Designing a minibinder against a nitrogen regulatory protein

How can a small helical protein cover a surface where greasy and charged side chains lie side by side? This site on a nitrogen regulatory protein from Gammaproteobacteria posed that problem, with phenylalanine, isoleucine and leucine set among arginine, lysine and aspartate.

Target sequence: MIRLEEILTPGRSEVNVPGGSKKSVLEHIARLIGREVPGLDWETVFKALVAREKLGSTGFGNGIAIPHCRLATCGEPVSAVIHLNDSVDFDAIDGAPVDLLFVLLVPEAATDKHLELLRQIASMLDSKDVRTRLRSAKTNEALYQVVLDVQNGN

Starting binder, 90 residues: MENERKRRLRRRLVEKIREMARRQLEDEDDRREAETAAKIIIGDERRYGAVDLALDLARRLVEAFERSADGEAARRMIKEVKITYLLFRA

This is the structural model for those sequences.
């Protein structure tokens, strides 16, 4: 089982991100990952996230989205966590606008690990306590630390 | 046709799910989550997927409500419906 702390970093944890549109948020995510992860081209990440989103919204409910995709250029899973200043329309399954995004990129071939990681992320974010703690983080480092604390049972 | 009959059954099961949620789930957050699950199940095939999967999820959620009057099994199954929605499109 992959722990979230193995695939998330403080540099891929970001608070106070300007809201705008679904597409602009996905572009912001792609550019963040492209800056933080050598070998991942931001345009390739962006196109893959958009392509997955077109199959059906990754808006999970309760203001949460879990953008995710498979990438051939991705050697190991990569995650990011983003809290927006303003929520955006994400066509989420419960109709609520999204302000909290947990992103997962996986290698093309990693089917079982992809499913397990998505399940872990979704289960964590289904907790109202966890969502409140993530939304209350005031710095990138604090946001990252909430994920670590939750993963460790705290 | 066969798929149309399955869609009608799906709608009936979703109506039952909504009724059982109203009776068995007292917390408003839990009721909203049940409605989210209902929307996933009744949703457009272009957004959701095959009617067979939706029907299976609907049956399992009805059974979960029937298994526990306090709604605990249903709350767990609602989470599974939401996760399955994400995984089906992954």
């Amino acid at each position: 089982m992959i722990r979230l702390e193995e695939i998330l970093t403080p540099g891929r944890s970001e608070v106070n991100v300007p809201g705008g549109s679904k597409k602009s948020v996905l572009e912001h995510i792609a550019r963040l990952i492209g800056r933080e992860v050598p070998g991942l081209d931001w345009e390739t990440v962006f196109k893959a996230l958009v392509a997955r989103e077109k199959l059906g919204s990754t808006g999970f409910g309760n203001g949460i989205a879990i953008p995710h995709c498979r990438l051939a250029t991705c050697g190991e899973p990569v995650s990011a966590v983003i809290h927006l200043n303003d929520s955006v329309d994400f066509d989420a399954i419960d109709g609520a606008p999204v302000d909290l995004l947990f992103v997962l990129l996986v290698p093309e071939a990693a089917t079982d690990k992809h499913l397990e990681l998505l399940r872990q992320i979704a289960s964590m974010l289904d907790s109202k306590d966890v969502r409140t703690r993530l939304r209350s983080a005031k710095t990138n480092e604090a946001l990252y630390q909430v994920v670590l604390d939750v993963q460790n049972g705290n | 046709m066969e798929n149309e009959r399955k869609r009608r059954l799906r709608r009936r099961l979703v109506e039952k799910i909504r009724e059982m949620a109203r009776r068995q789930l007292e917390d408003e957050d839990d009721r909203r989550e049940a409605e989210t699950a209902a929307k996933i199940i009744i949703g457009d095939e272009r957004r959701y997927g095959a009617v067979d999967l939706a029907l299976d999820l609907a049956r399992r959620l009805v059974e979960a409500f029937e298994r526990s009057a306090d709604g605990e099994a249903a709350r767990r199954m609602i989470k599974e419906v939401k996760i399955t929605y994400l995984l089906f499109r992954a």

Each variant was built on and compared with the baseline, meaning the best design up to that point. All structures and changes in binding came from computation, not experiment.

1. With p.Leu86Gly, in the binder's fourth helix, the modelled interface deteriorated sharply. Leu86 had nestled against the target's Thr58, Phe60, Ile66 and His68, whereas the glycine variant could not be placed reliably. Glycine has no side chain to cover that patch and also tends to loosen helices, either of which could have contributed. Leu86 stayed.

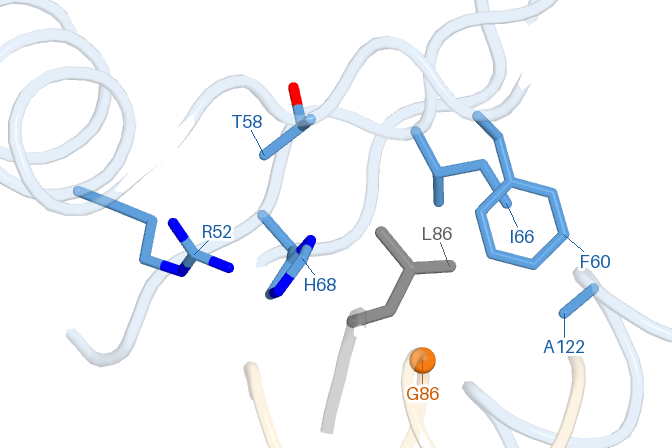
The p.Leu86Gly site, with the old residue in gray, the new in orange, and target residues including Phe60, Ile66 and His68 in blue. Each close-up shows one of several predicted models, with close polar atoms joined by dashes; a bond that most other predictions lack is treated as absent in the text.

2. The substitution p.Asp29Glu, in the second helix, left predicted binding essentially unchanged. Asp29 had formed a salt bridge with the target's Lys128, and the longer glutamate reached Arg131 as well. Elsewhere, binder Leu86 met target Leu118 while binder Leu87 left target Leu115. These shifts brought no net benefit, and the baseline stood.

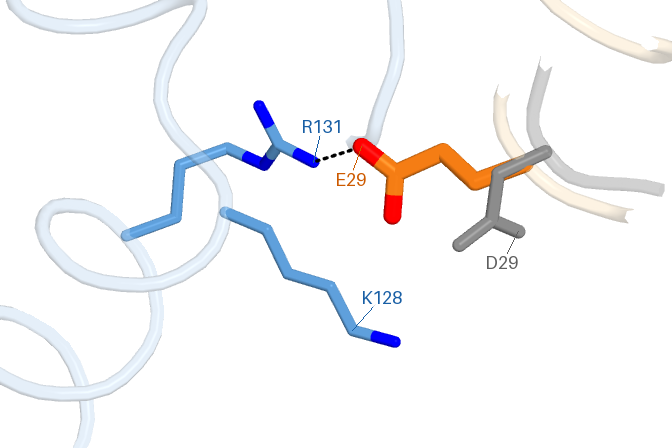
The p.Asp29Glu site beside target Lys128 and Arg131.

3. In the fourth helix, p.Lys82Arg was expected to hurt binding. Lysine had rested on the target's Phe60 and paired with its Asp126. Arginine kept both interactions and added a hydrogen bond to the Phe60 backbone, so the contacts alone did not explain the setback. Lysine was retained.

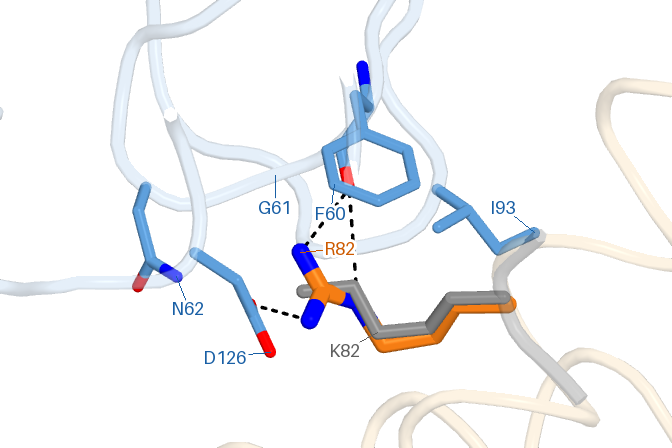
The p.Lys82Arg site with target Phe60, Asn62 and Asp126.

4. The modelled interface improved with p.Glu33Asn, in the second helix. Glu33 had hydrogen-bonded to the target's Asn62, but it also held a negative charge near the target's Asp126. Neutral asparagine preserved the bond, and relief of that repulsion was the likely benefit. Binder Lys39 also settled against target Ile93. This variant became the baseline.

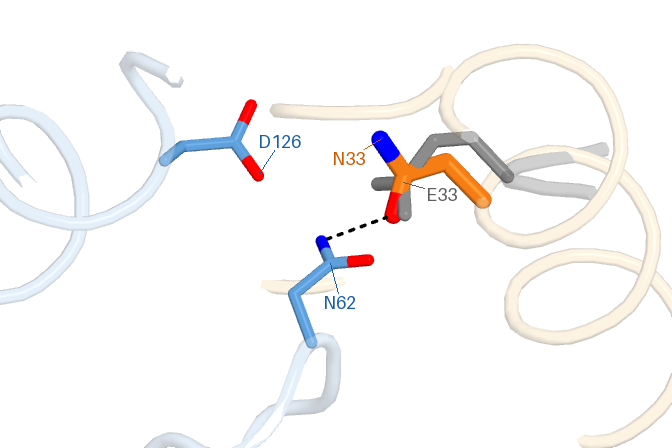
The p.Glu33Asn site with target Asn62 and Asp126.

5. One helical turn along, p.Thr36Glu was expected to hurt badly. Threonine had only grazed Ile93 and Asp94 on a target loop, and with glutamate no dependable binding arrangement emerged. A longer, negative side chain may have crowded the loop or been repelled by Asp94. Thr36 was kept.

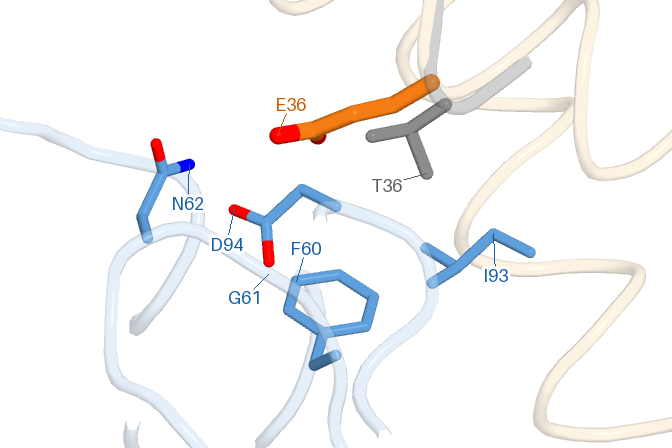
The p.Thr36Glu site near target Phe60, Ile93 and Asp94.

6. The variant p.Lys82Phe made the modelled interface deteriorate severely. Lysine had offered both a hydrocarbon stem to the target's Phe60 and a positive tip to its Asp126. Phenylalanine could supply only the nonpolar part, in a bulkier and stiffer form, which may be why the binder's placement became uncertain. The substitution was dropped.

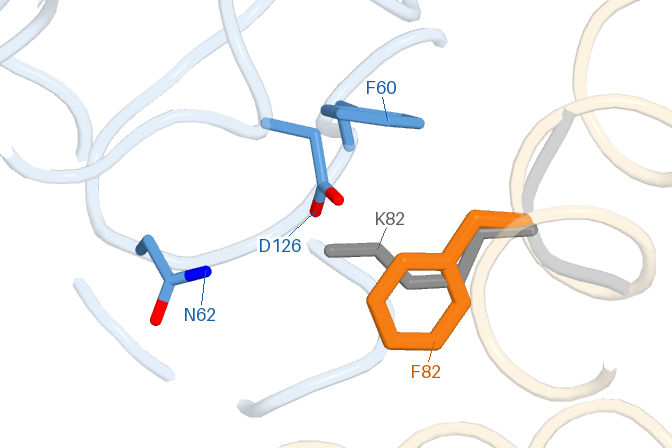
The p.Lys82Phe site with target Phe60, Asn62 and Asp126.

7. Together, p.Asn33Arg and p.Lys82Asp were expected to hurt binding greatly. In the baseline, Asn33 bonded to target Asn62, and Lys82 engaged target Phe60 and Asp126. The double variant gave no trustworthy complex. Aspartate probably set like charges together, and arginine may have been too large for its spot, but their effects could not be separated. Neither was carried forward.

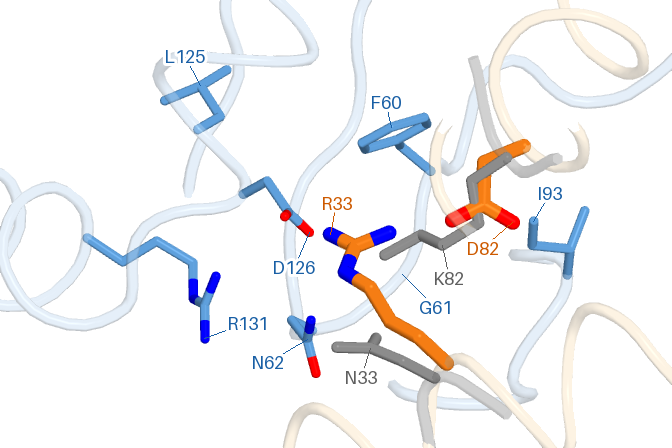
The p.Asn33Arg and p.Lys82Asp sites with target Phe60, Asn62, Asp126 and Arg131.

8. A steep deterioration of the modelled interface followed p.Leu86Glu. In this baseline, leucine touched the target's Phe60, Ile66, His68 and Leu118, of which glutamate kept only Phe60. A new hydrogen bond from binder Arg89 to the backbone of target Ser57 did not compensate. Taken with the glycine variant, this suggested that the patch needed nonpolar bulk, and leucine remained.

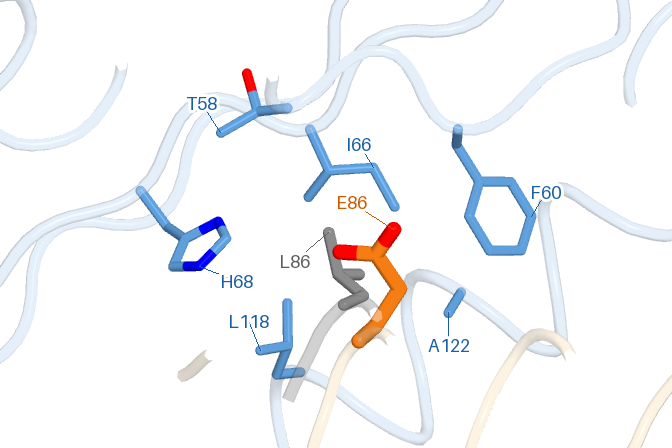
The p.Leu86Glu site among target Phe60, Ile66, His68 and Leu118.

9. With p.Ile83Arg, in the fourth helix, binding was expected to be hurt substantially. Isoleucine had lain against the target's Phe60, Arg119 and Ser123, while the arginine variant found no convincing fit. A long, positive side chain probably suited neither that snug space nor the neighboring charge of Arg119. The baseline kept Ile83.

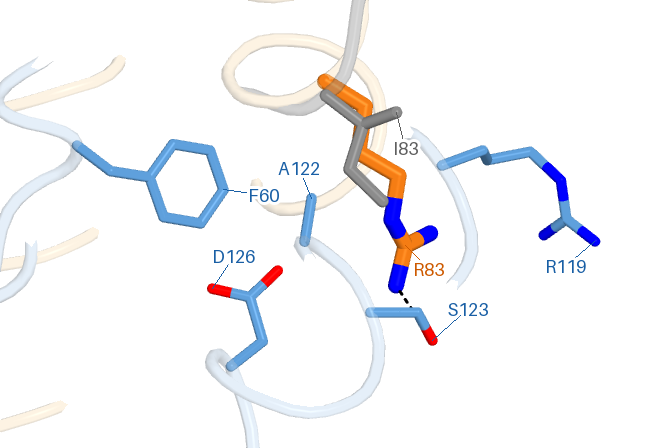
The p.Ile83Arg site with target Phe60, Arg119 and Ser123.

10. At the binder's C-terminus, p.Ala90Val made no appreciable difference to the modelled interface. Alanine had lacked a lasting partner, whereas valine leaned on the target's His68, and binder Leu86 picked up target Thr58. Extra packing may have been worth little at a potentially mobile chain end. Valine was not adopted.

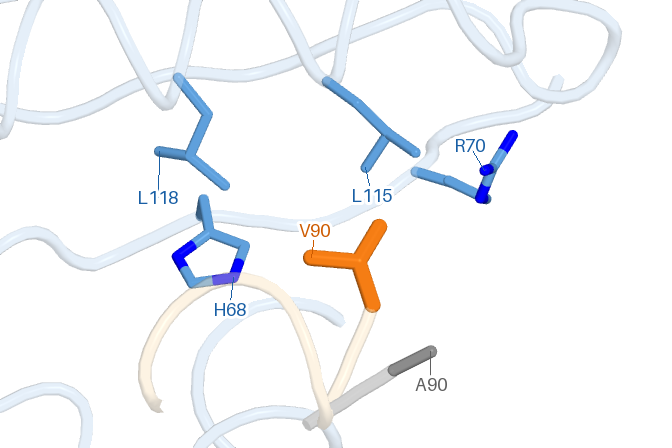
The p.Ala90Val site near target His68, Arg70, Leu115 and Leu118.

11. On the baseline carrying Asn33, p.Asp29Glu improved the modelled interface. Here aspartate had merely rested against the target's Lys128. Glutamate, longer by a methylene group, held that contact and formed a salt bridge with the target's Arg131. The same substitution had been neutral in variant 2, despite reaching Arg131 there too, so its value may have depended on removing the binder's nearby negative charge at position 33. Glu29 joined the baseline.

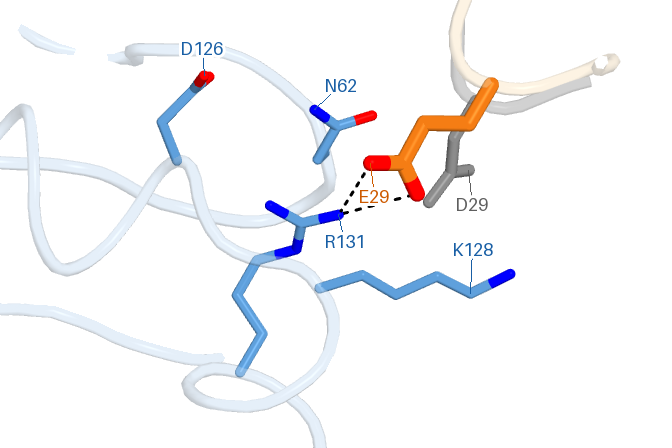
The p.Asp29Glu site with target Asn62, Asp126, Lys128 and Arg131.

12. The pair p.Leu87Gln and p.Arg89His, in the fourth helix and the tail beyond it, was expected to help. Leu87 had touched the target's Leu118 and Arg119, while glutamine lay against Leu115 and hydrogen-bonded to its backbone. Arg89 had used its own backbone to bond to target Arg52, while histidine rested on target Arg52 and Leu55 and bonded to the Leu55 backbone. Binder Lys79 and Ile83 both lost contact with target Ser123. Combining packing with bonds to the target's backbone plausibly paid off, though neither substitution could be credited alone. Both were carried forward.

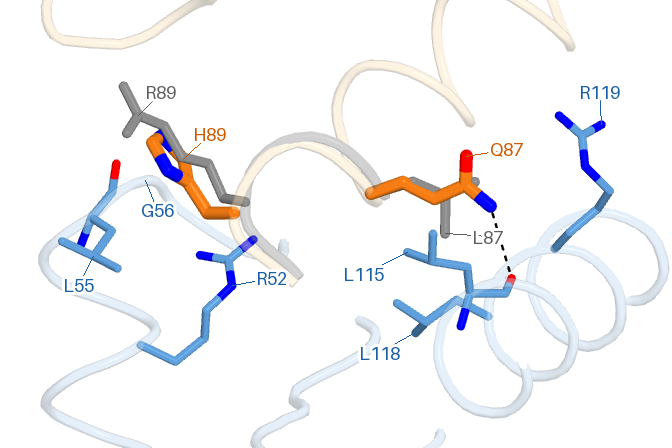
The p.Leu87Gln and p.Arg89His sites with target Arg52, Leu55, Leu115, Leu118 and Arg119.

13. The modelled interface held about level with p.Gly43Glu, in the second helix. Glycine had made no persistent contact, and glutamate reached the target's Ile93. Binder Thr36, Tyr48 and Gln87 gained contacts with target Asp94, Leu55 and Leu118, respectively, but binder Leu86 came away from target Phe60. That loss may have offset the gains. Gly43 stayed.

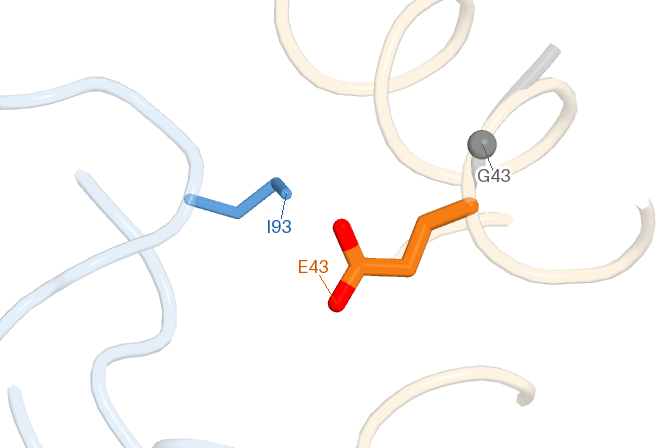
The p.Gly43Glu site beside target Ile93.

14. Reversing a charge in the third helix with p.Glu63Arg was expected neither to help nor to hurt. Neither side chain engaged the target consistently, which fitted a position away from the binding surface. The baseline was unchanged.

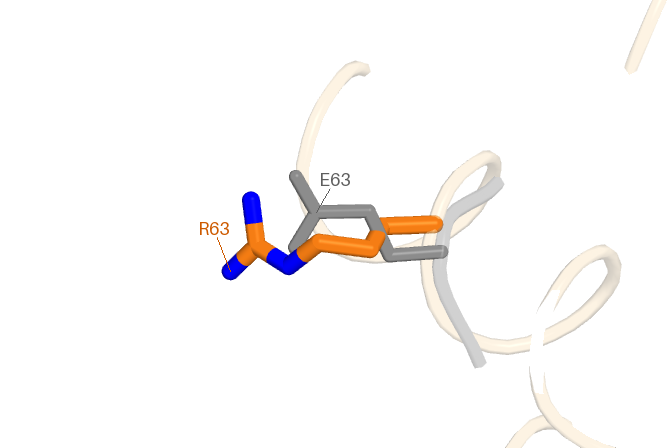
The p.Glu63Arg site, with no target residue near enough to draw.

15. With p.Asp44Leu, in the second helix, the modelled interface improved. Neither aspartate nor leucine made sustained contact with the target, so direct interactions did not explain the gain. Elsewhere, binder Tyr48 acquired a hydrogen bond to the backbone of target Leu55, and binder Lys82 lost its salt bridge to target Asp126. Leucine favors helices more than aspartate does and may have steadied the binder's own structure. It was kept.

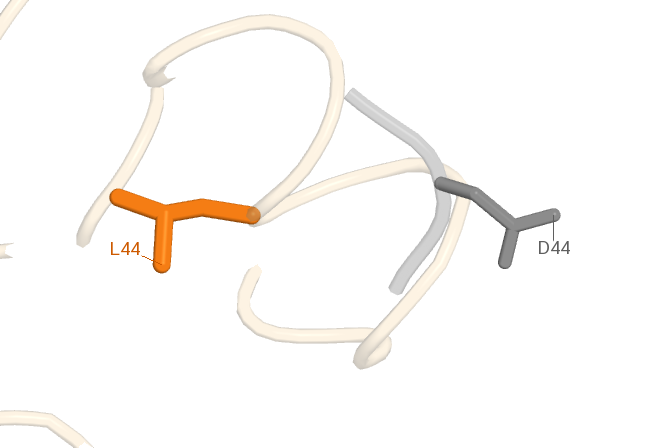
The p.Asp44Leu site, with the old binder overlaid on the new pose and no target residue near enough to draw.

The best design overall was variant 15, which combined p.Asp29Glu, p.Glu33Asn, p.Asp44Leu, p.Leu87Gln and p.Arg89His. Its interface was modelled with confidence and was greatly improved over that of the starting design.

Final sequence: MENERKRRLRRRLVEKIREMARRQLEDEEDRRNAETAAKIIIGLERRYGAVDLALDLARRLVEAFERSADGEAARRMIKEVKITYLQFHA

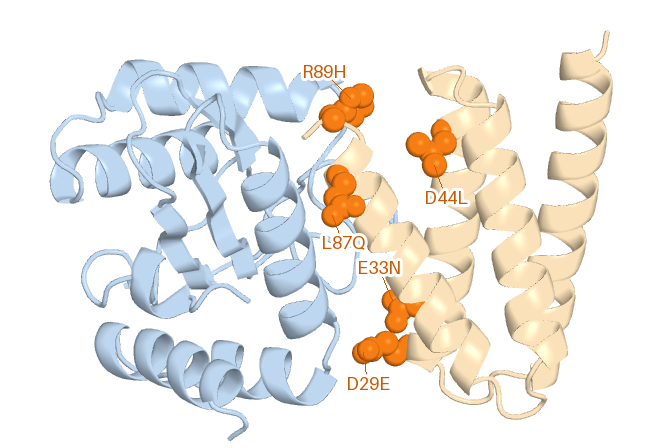
The whole final complex, with the target in pale blue, the binder in pale orange, and side chains that differ from the start as orange spheres.

What did this target want from a binder? The predictions favored a nonpolar center on the binder's fourth helix, with Leu86 at the target's Phe60 patch and Ile83 against its Arg119. Beside them, lysine was preferred at position 82, perhaps as much for its slim shape as for its charge, since the final model kept its Phe60 contact without the salt bridge. Toward the C-terminus, Gln87 and His89 were favored as a pair, both able to pack against the target and bond to its backbone.

Along the second helix, the predictions favored a small Thr36 against target Ile93, a neutral Asn33 bonding to target Asn62 and, in that setting, a Glu29 long enough to reach target Arg131. Leucine was preferred to aspartate at position 44, outside the direct contacts. The models argued against glycine or glutamate at binder position 86, arginine at 83, arginine or phenylalanine at 82, and acidic side chains close to the target's Asp94 or Asp126.